The target is bacterial thioredoxin: MSSELIVHTSDAAFEKDVLNADIPVLLDFWAPWCGPCKMIAPILDDIAAEFEGRLKVVKLNIDDNEATPSRFGVRGIPTLMVFKNGEVVATKVGALAKGQLTAFVEASIA

The starting nanobody, with residues numbered sequentially along each chain: QVQLQESGGGLVQAGGSLRLSCAASGRTSSIDAMGWFRKAPGKEREFVAAIELSDGKIYYADSVKGRFAFSRDNAKNTVYLQMNSLKPEDTAVYYCVAFISQITPGGSVVAQMYWGQGTQVTVSS

Backbone model:
């Protein structure tokens, strides 16, 4: 199911969408031609719905956005980062099963 | 470890054609996708075209659809970008990129990005 809860950010909107967010952010660095990225896309839709109000799920497509991946040292995708109050508090590299991703998010926002 | 070697860049008049090649060597068996990005002076790097090798699906940026054609030689681990109807705005350094699947210590799968050194394409008006 496509999720209207997912925010698609950019280098230009990153500060507003991620750094200045009022609740924790789960940021996904991805690309359309990345197989592992596509594996977790429906899981992120589920997470956005399950954590509505407690977590903001944001995606950044690296095809058209060079600066933010460089700033955060992203060399492989998918890469997931949790932000609290504008700071990275957790990073996970690679595709995760739903149970693992849920546990990662819960641990990171507690 | 994967090495990417681009070739085929050069100077061409507007309306002309060039064919870029990117040959992969080293540990090539794990390559899941190959593609092209370009960087023009004063602009951010932008996506041009890519192929997902598992299913052969090809992706194009809107700015090049209908003018550029992506192809692959499976036997040589080589991809090609046929660039037709070139415009001055296509002037850029073109970079080959490969996604290589790796399994992390925790068992998850990541597409690691490897970049070539780039080849200059210059389109004169």
């Amino acid at each position: 199911m496509s999720s209207e809860l997912i925010v698609h950010t950019s280098d230009a909107a990153f500060e507003k969408d991620v750094l200045n967010a009022d609740i924790p952010v789960l940021l996904d660095f991805w690309a359309p031609w990345c197989g592992p990225c596509k594996m977790i896309a429906p899981i992120l839709d589920d997470i956005a719905a399950e954590f509505e109000g407690r977590l903001k799920v944001v995606k950044l497509n690296i095809d058209d956005n060079e600066a933010t991946p460089s700033r955060f040292g992203v060399r492989g995708i998918p890469t997931l980062m949790v932000f609290k109050n504008g700071e990275v508090v957790a990073t996970k590299v690679g595709a995760l099963a739903k149970g693992q991703l849920t546990a990662f998010v819960e641990a990171s926002i507690a | 470890q994967v090495q990417l070697q681009e070739s085929g860049g050069g100077l061409v008049q507007a309306g002309g054609s060039l064919r870029l090649s990117c040959a992969a060597s080293g540990r090539t068996s794990s390559i899941d996708a190959m593609g092209w990005f370009r960087k023009a002076p004063g602009k951010e790097r932008e996506f041009v075209a890519a192929i997902e090798l598992s299913d052969g699906k090809i992706y194009y940026a809107d700015s090049v659809k209908g003018r550029f054609a992506f192809s692959r030689d499976n036997a040589k681990n080589t991809v090609y970008l046929q660039m037709n109807s070139l415009k001055p705005e296509d002037t850029a350094v073109y970079y080959c990129v490969a996604f290589i699947s790796q399994i992390t210590p925790g068992g998850s799968v990541v597409a690691q990005m490897y970049w070539g050194q780039g080849t200059q394409v210059t389109v004169s008006s």

All structures and binding effects described here, however plausible, are computed rather than measured.

## Trial 1

Once the binder's Glu52 to Asp and Phe99 to Val are introduced, the predicted interaction weakens greatly. In the parent sequence, the best design so far, CDR2's Glu52 forms a salt bridge with target Lys38, while CDR3's Phe99 rests against target Ala31, Trp33, Cys34 and Ile77. Both new side chains are shorter and may fall short of these partners, but the variant yields no reliable structure to check.

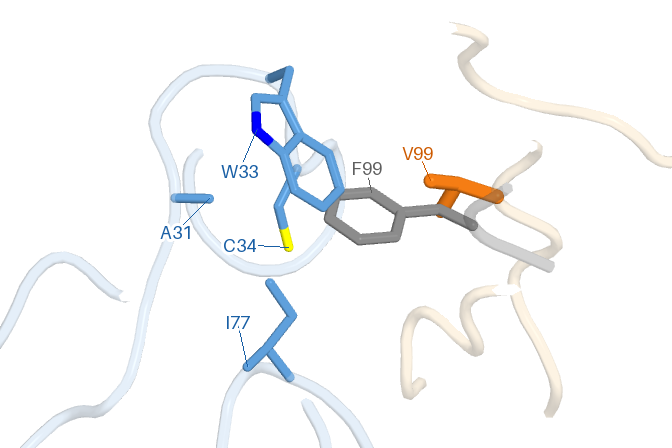
Phe99 to Val near target Trp33, Cys34 and Ile77, with the old side chain gray, the new one orange and target residues blue. In every panel, a dashed line is a polar contact in that particular model; a bond that most other predictions lack is treated as absent in the text.

## Trial 2

This trial combines Tyr59 to Gly, Ser108 to Gly and Val110 to Tyr. Predicted outcome: a large loss of affinity. CDR2's Tyr59 lies against target Pro32 and Trp33 and hydrogen-bonds to Lys38, whereas glycine only grazes Trp33. In CDR3, Gly108 gives up a hydrogen bond to the target's Val93 backbone, and Tyr110 loses valine's contacts with Ile77 and Gly94. Any of these losses could contribute.

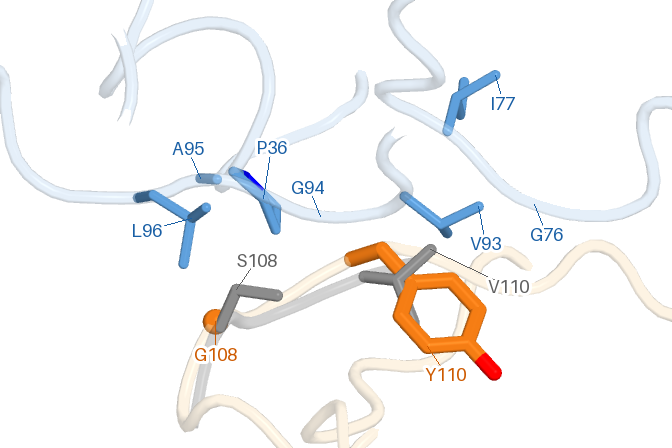
Val110 to Tyr and Ser108 to Gly near target Ile77, Val93 and Gly94.

## Trial 3

The replacements Gly106 to Asp and Ser108 to Gly enhance predicted affinity. Where Gly106 has no lasting contact, aspartate forms a salt bridge with target Lys92, and its backbone hydrogen-bonds to target Gln100. Gly108 again sacrifices serine's hydrogen bond, so the new charge pair plausibly outweighs that loss. Both replacements enter the parent sequence.

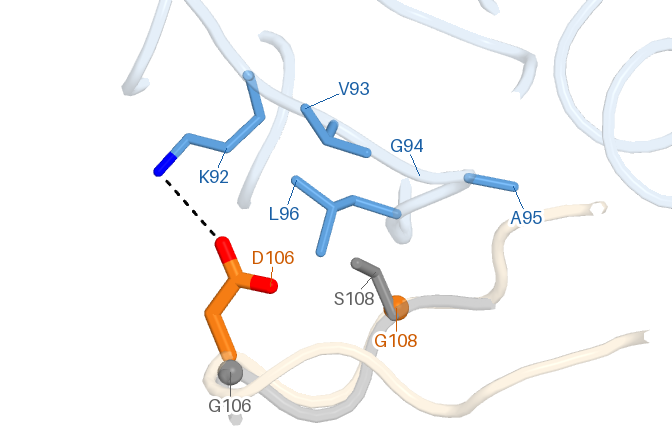
Gly106 to Asp and Ser108 to Gly near target Lys92, Val93 and Ala95.

## Trial 4

Predicted affinity falls sharply with Ala33 to Ile and Gly107 to Asn, and the parent sequence stands. CDR1's Ala33 sits against target Trp33, while CDR3's Gly107 brushes target Leu96. Branched isoleucine may crowd the tryptophan, though without a dependable model this remains a guess.

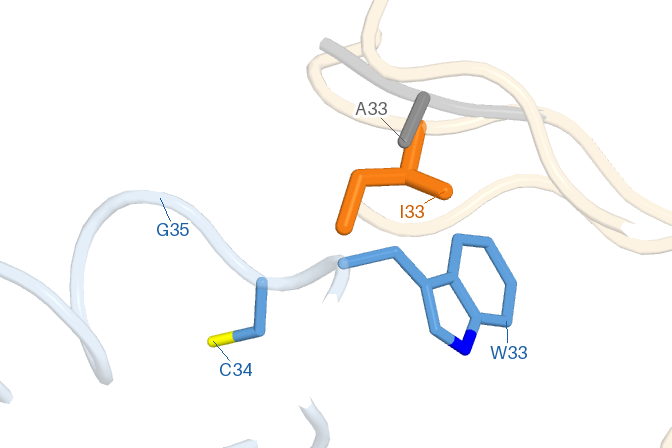
Ala33 to Ile, laid onto the parent pose, near target Trp33, Cys34 and Gly35.

## Trial 5

Once Phe99 to Tyr and Ala111 to Thr are introduced, the modelled interaction becomes much weaker. Tyr99 keeps target Trp33 and hydrogen-bonds to Asp63, but leaves Ala31, Cys34 and Ile77. Its hydroxyl may be poorly suited to that nonpolar patch. CDR3's Thr111 retains the backbone hydrogen bond to target Ile77 but loses alanine's contact with Pro36. Neither replacement is kept.

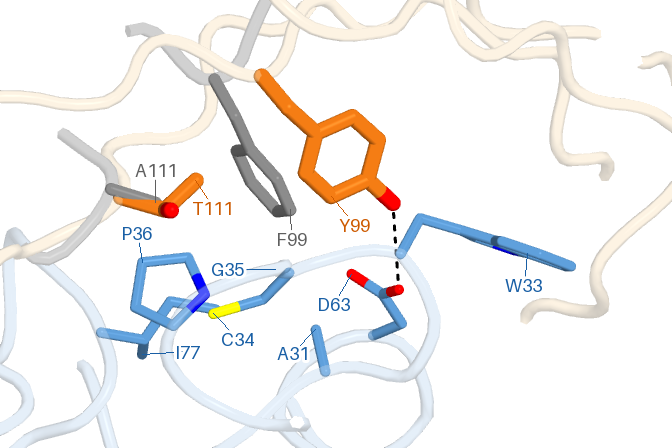
Phe99 to Tyr and Ala111 to Thr near target Trp33, Pro36, Asp63 and Ile77.

## Trial 6

Here CDR2 carries Ala50 to Trp and Glu52 to Trp. Predicted outcome: a steep drop in affinity. Both parent residues touch target Trp33, and Glu52 also pairs with Lys38. Two bulky rings probably overfill this space, and neither can replace the negative charge, but no trustworthy pose emerges to show it.

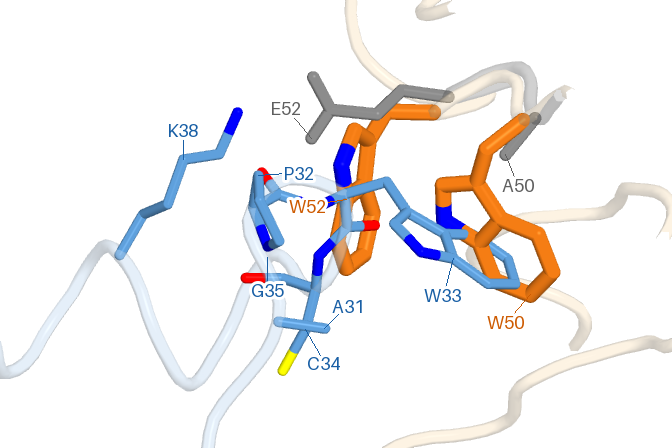
Ala50 to Trp and Glu52 to Trp, laid onto the parent pose, near target Trp33 and Lys38.

## Trial 7

Together, Ala33 to Tyr, Val110 to Glu and Ala111 to Met greatly reduce predicted affinity. In the parent sequence, the alanines fit against target Trp33 and Pro36, respectively, and Val110 against Gly76, Ile77 and Val93. Enlarging both alanines while placing a charge on a nonpolar surface could disrupt that fit. The variant's placement is too uncertain to separate these effects.

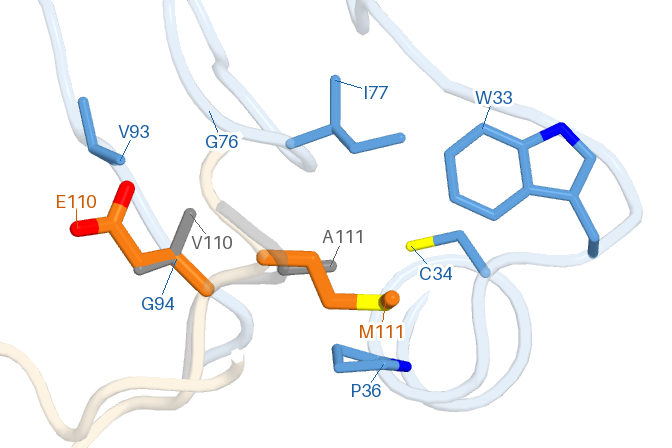
Ala111 to Met and Val110 to Glu near target Pro36, Ile77 and Val93.

## Trial 8

Predicted affinity for the variant with Ala33 to Val and Ala50 to Gly goes far down. Val33 still meets target Trp33, but Gly50 loses alanine's contact with it, and binder Tyr59 parts from target Pro32. Even small changes in volume around this tryptophan appear costly, although either replacement could be responsible.

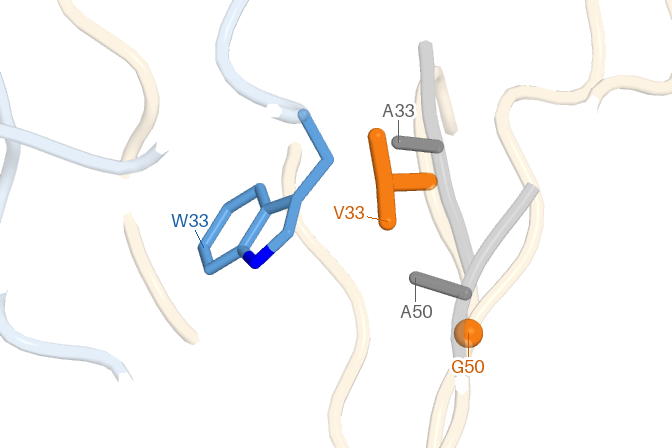
Ala33 to Val and Ala50 to Gly beside target Trp33.

## Trial 9

Once Leu53 to Trp and Ser54 to Ile are introduced, the predicted interaction strengthens. Neither CDR2 position holds a steady target contact before or after. Elsewhere, binder Asp32 gains a hydrogen bond to the target's Gly35 backbone, and binder Tyr59 loses its bond to Lys38. The contacts do not clearly explain the gain, which may be indirect. Both replacements join the parent sequence.

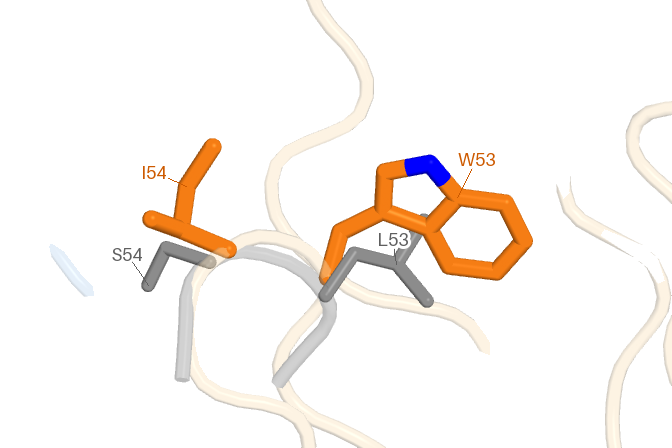
Leu53 to Trp and Ser54 to Ile, with no target residue close enough to draw.

## Trial 10

This variant has Tyr59 to Leu, Phe99 to Ile and Val110 to Thr. Predicted outcome: a major loss of affinity. Leu59 keeps target Trp33 but loses tyrosine's packing and hydrogen bond with Pro32. Ile99 holds Trp33 and Ile77 without reaching Ala31 or Cys34. Thr110, valine's shape but more polar, only skims target Ile77, Val93 and Gly94. The combined loosening probably accounts for the decline, and the parent sequence stays.

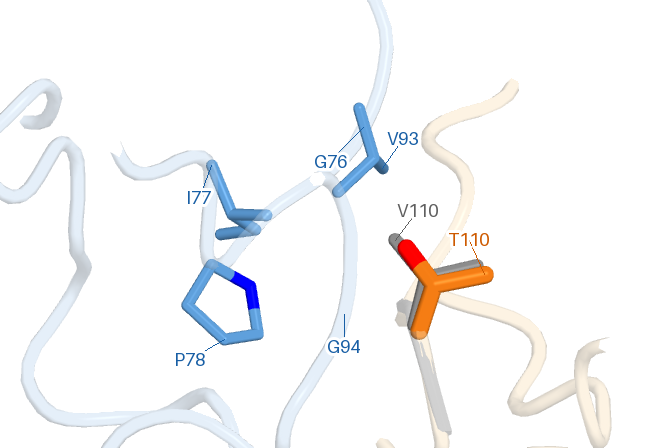
Val110 to Thr near target Ile77, Val93 and Gly94.

## Trial 11

The CDR1 replacements Asp32 to Ile and Gly35 to Gln sharply reduce predicted affinity. Isoleucine cannot make aspartate's hydrogen bond to the target's Gly35 backbone. The binder's own Gly35 lightly touches target Trp33, whereas Gln35 hydrogen-bonds to target Asp63. Meanwhile, framework residue Phe37 leaves target Trp33 and Asp63 for Glu66, suggesting that the new bond comes at the expense of existing packing.

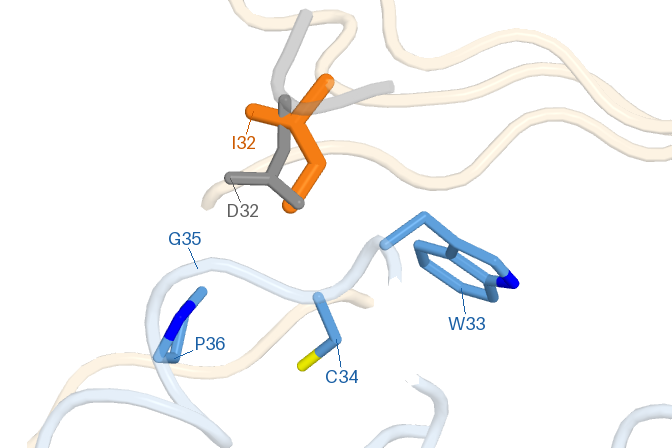
Asp32 to Ile near target Gly35 and Pro36.

## Trial 12

Predicted affinity drops steeply when Gly35 to Gln is paired with Glu52 to Lys. Gln35 again bonds to target Asp63, and binder Phe37 shifts as before, which implicates glutamine in that rearrangement. Lys52 still touches target Trp33, but the salt bridge is gone, and its positive charge would be expected to repel target Lys38.

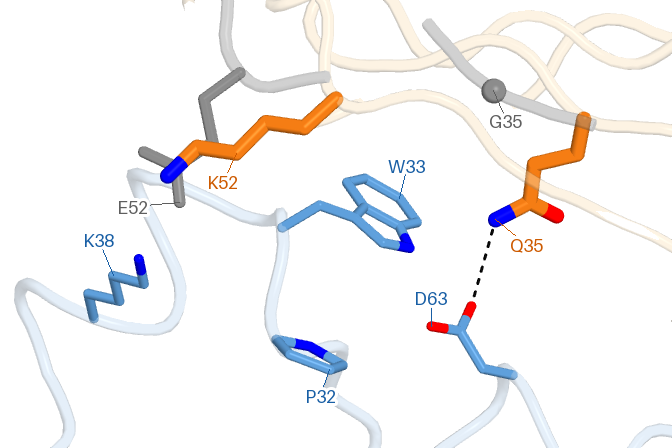
Glu52 to Lys and Gly35 to Gln near target Trp33, Lys38 and Asp63.

## Trial 13

Once Phe99 to Tyr and Gly108 to Glu are introduced, the computed interaction weakens greatly. Glu108 improves on glycine's faint contacts, lying along target Gly94, Ala95 and Leu96 and hydrogen-bonding to Gln100, although binder Asp106 loses its own bond there. Tyr99 retains only target Trp33, which binder Val97 no longer touches. The added contacts seemingly cannot offset these losses.

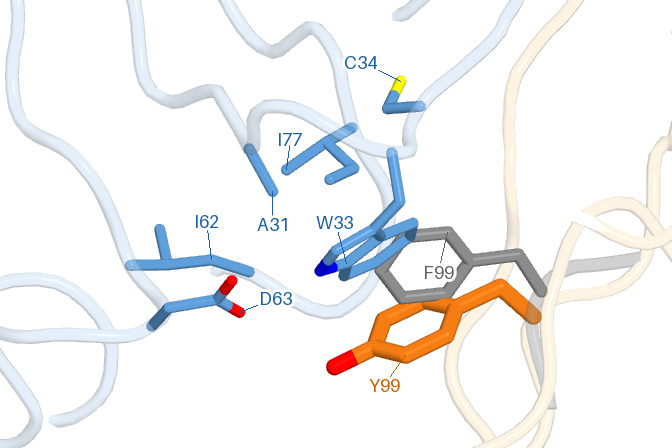
Phe99 to Tyr near target Trp33, Cys34 and Ile77.

## Trial 14

Phe99 to Tyr now comes with Gln112 to Leu. Predicted outcome: a large loss of affinity. CDR3's Gln112 hydrogen-bonds to the target's Arg75 backbone, whereas leucine merely brushes Arg75 and Gly76. Tyr99 again keeps only target Trp33. Its repeated pattern makes tyrosine a likely liability, though it is never tested alone.

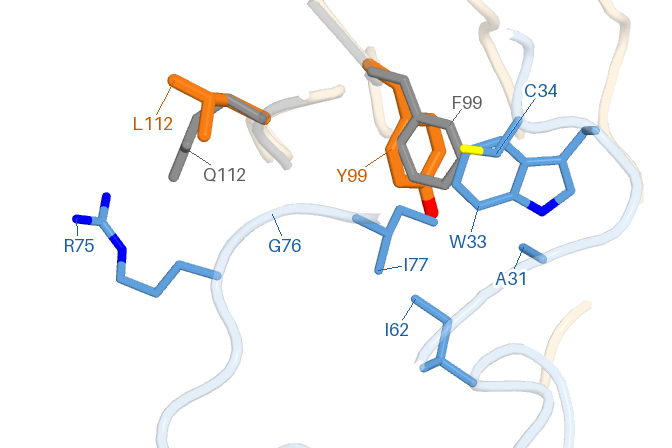
Phe99 to Tyr and Gln112 to Leu near target Trp33, Arg75 and Ile77.

## Trial 15

The replacements Ala33 to Val and Gly35 to Tyr strongly reduce predicted affinity. Val33 loses alanine's contact with target Trp33, and Tyr35 touches it no more firmly than glycine does. The binder shifts, breaking hydrogen bonds from its Asp32 to target Gly35 and from its framework Arg45 to target Glu66. The extra bulk probably prevents it from settling around the tryptophan.

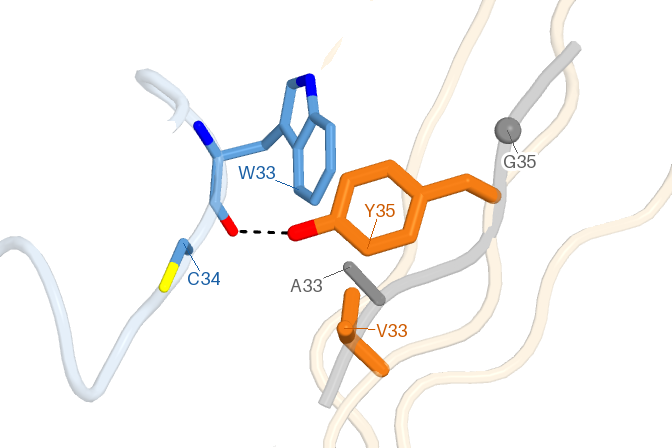
Gly35 to Tyr and Ala33 to Val near target Trp33 and Cys34.

## Trial 16

Predicted affinity goes far down with Ala33 to Glu and Glu52 to Trp. Glu33 still contacts target Trp33, but puts a charge beside its largely nonpolar ring. Trp52 lies against target Gly35, giving up both Trp33 and the Lys38 salt bridge. Binder Asp32, Tyr59 and Val97 also lose contacts, suggesting a wider disturbance.

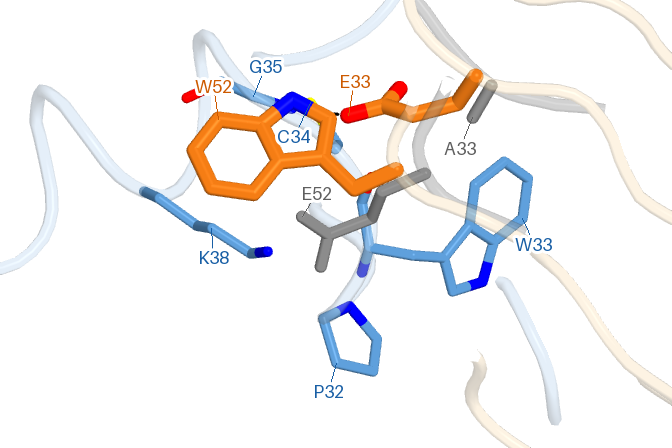
Ala33 to Glu and Glu52 to Trp near target Trp33, Gly35 and Lys38.

## Trial 17

Once Phe99 to Leu, Ser101 to Leu and Gln112 to Tyr are introduced in CDR3, the predicted interaction strengthens. Leu99 keeps target Trp33 and Cys34 while releasing Ala31 and Ile77. Leu101 reaches target Pro36, where serine has no stable contact. Tyr112 trades glutamine's hydrogen bond for packing against target Arg75 and Gly76. The added packing plausibly explains the gain, though no single replacement can be credited. All three enter the parent sequence.

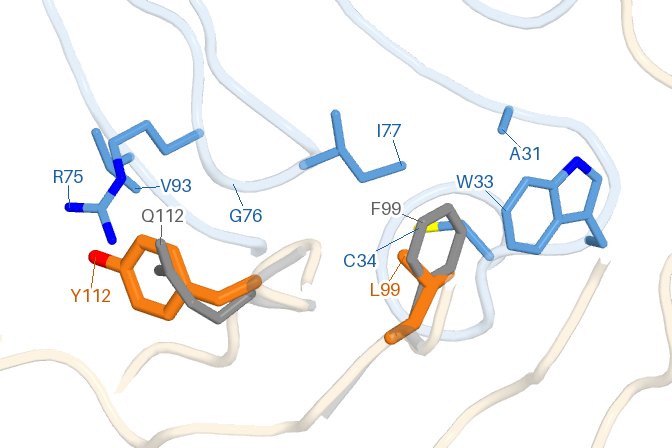
Phe99 to Leu and Gln112 to Tyr near target Trp33, Cys34, Arg75 and Gly76.

## Trial 18

This trial combines Leu101 to Phe, Asp106 to Glu and Ala111 to Thr. Predicted outcome: a loss of affinity. Phe101 and Thr111 both keep their predecessors' contact with target Pro36, and threonine adds a hydrogen bond to the target's Ile77 backbone. The longer Glu106 preserves the salt bridge to target Lys92 but loses Leu96 and Gln100, which may explain the decline. The parent sequence is retained.

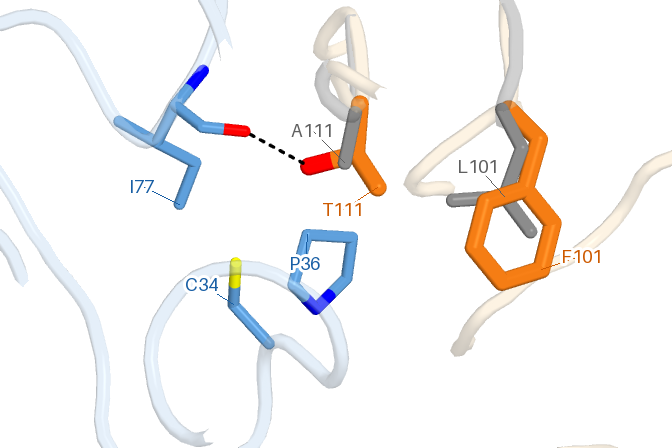
Ala111 to Thr and Leu101 to Phe near target Pro36 and Ile77.

## What the target favors

The best design comes from trial 17 and carries the replacements from trials 3, 9 and 17. Its interface is confidently modelled, and its predicted binding is far better than at the start.

Final sequence: QVQLQESGGGLVQAGGSLRLSCAASGRTSSIDAMGWFRKAPGKEREFVAAIEWIDGKIYYADSVKGRFAFSRDNAKNTVYLQMNSLKPEDTAVYYCVALILQITPDGGVVAYMYWGQGTQVTVSS

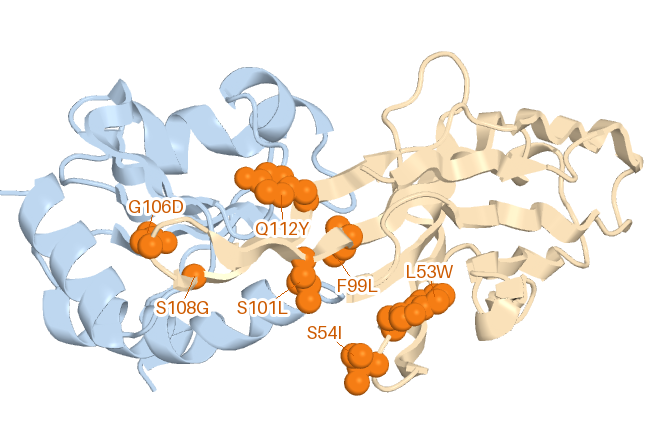
The final complex, with the target pale blue, the binder pale orange and side chains that differ from the start as orange spheres.

The predictions favor a close fit around target Trp33: small Ala33, Gly35 and Ala50 on the binder, supported by Phe37, Phe47, Tyr59 and Val97. Binder position 99 suits leucine or phenylalanine, both of which also reach target Cys34. Acidic Glu52 and Asp106 complement target Lys38 and Lys92, while binder Asp32 bonds to the target's Gly35 backbone.

In CDR3, Val109, Ala111 and Met113 make backbone hydrogen bonds to target Ala95, Ile77 and Arg75, respectively. Alongside them, the models favor nonpolar Val110, Leu101 against target Pro36, and aromatic Tyr112 against target Arg75.

The predictions argue against crowding target Trp33, shrinking binder Tyr59, removing the charge at binder position 52, or placing polar groups at 99 and 110. Because every trial changes several residues, these preferences remain inferences from combinations.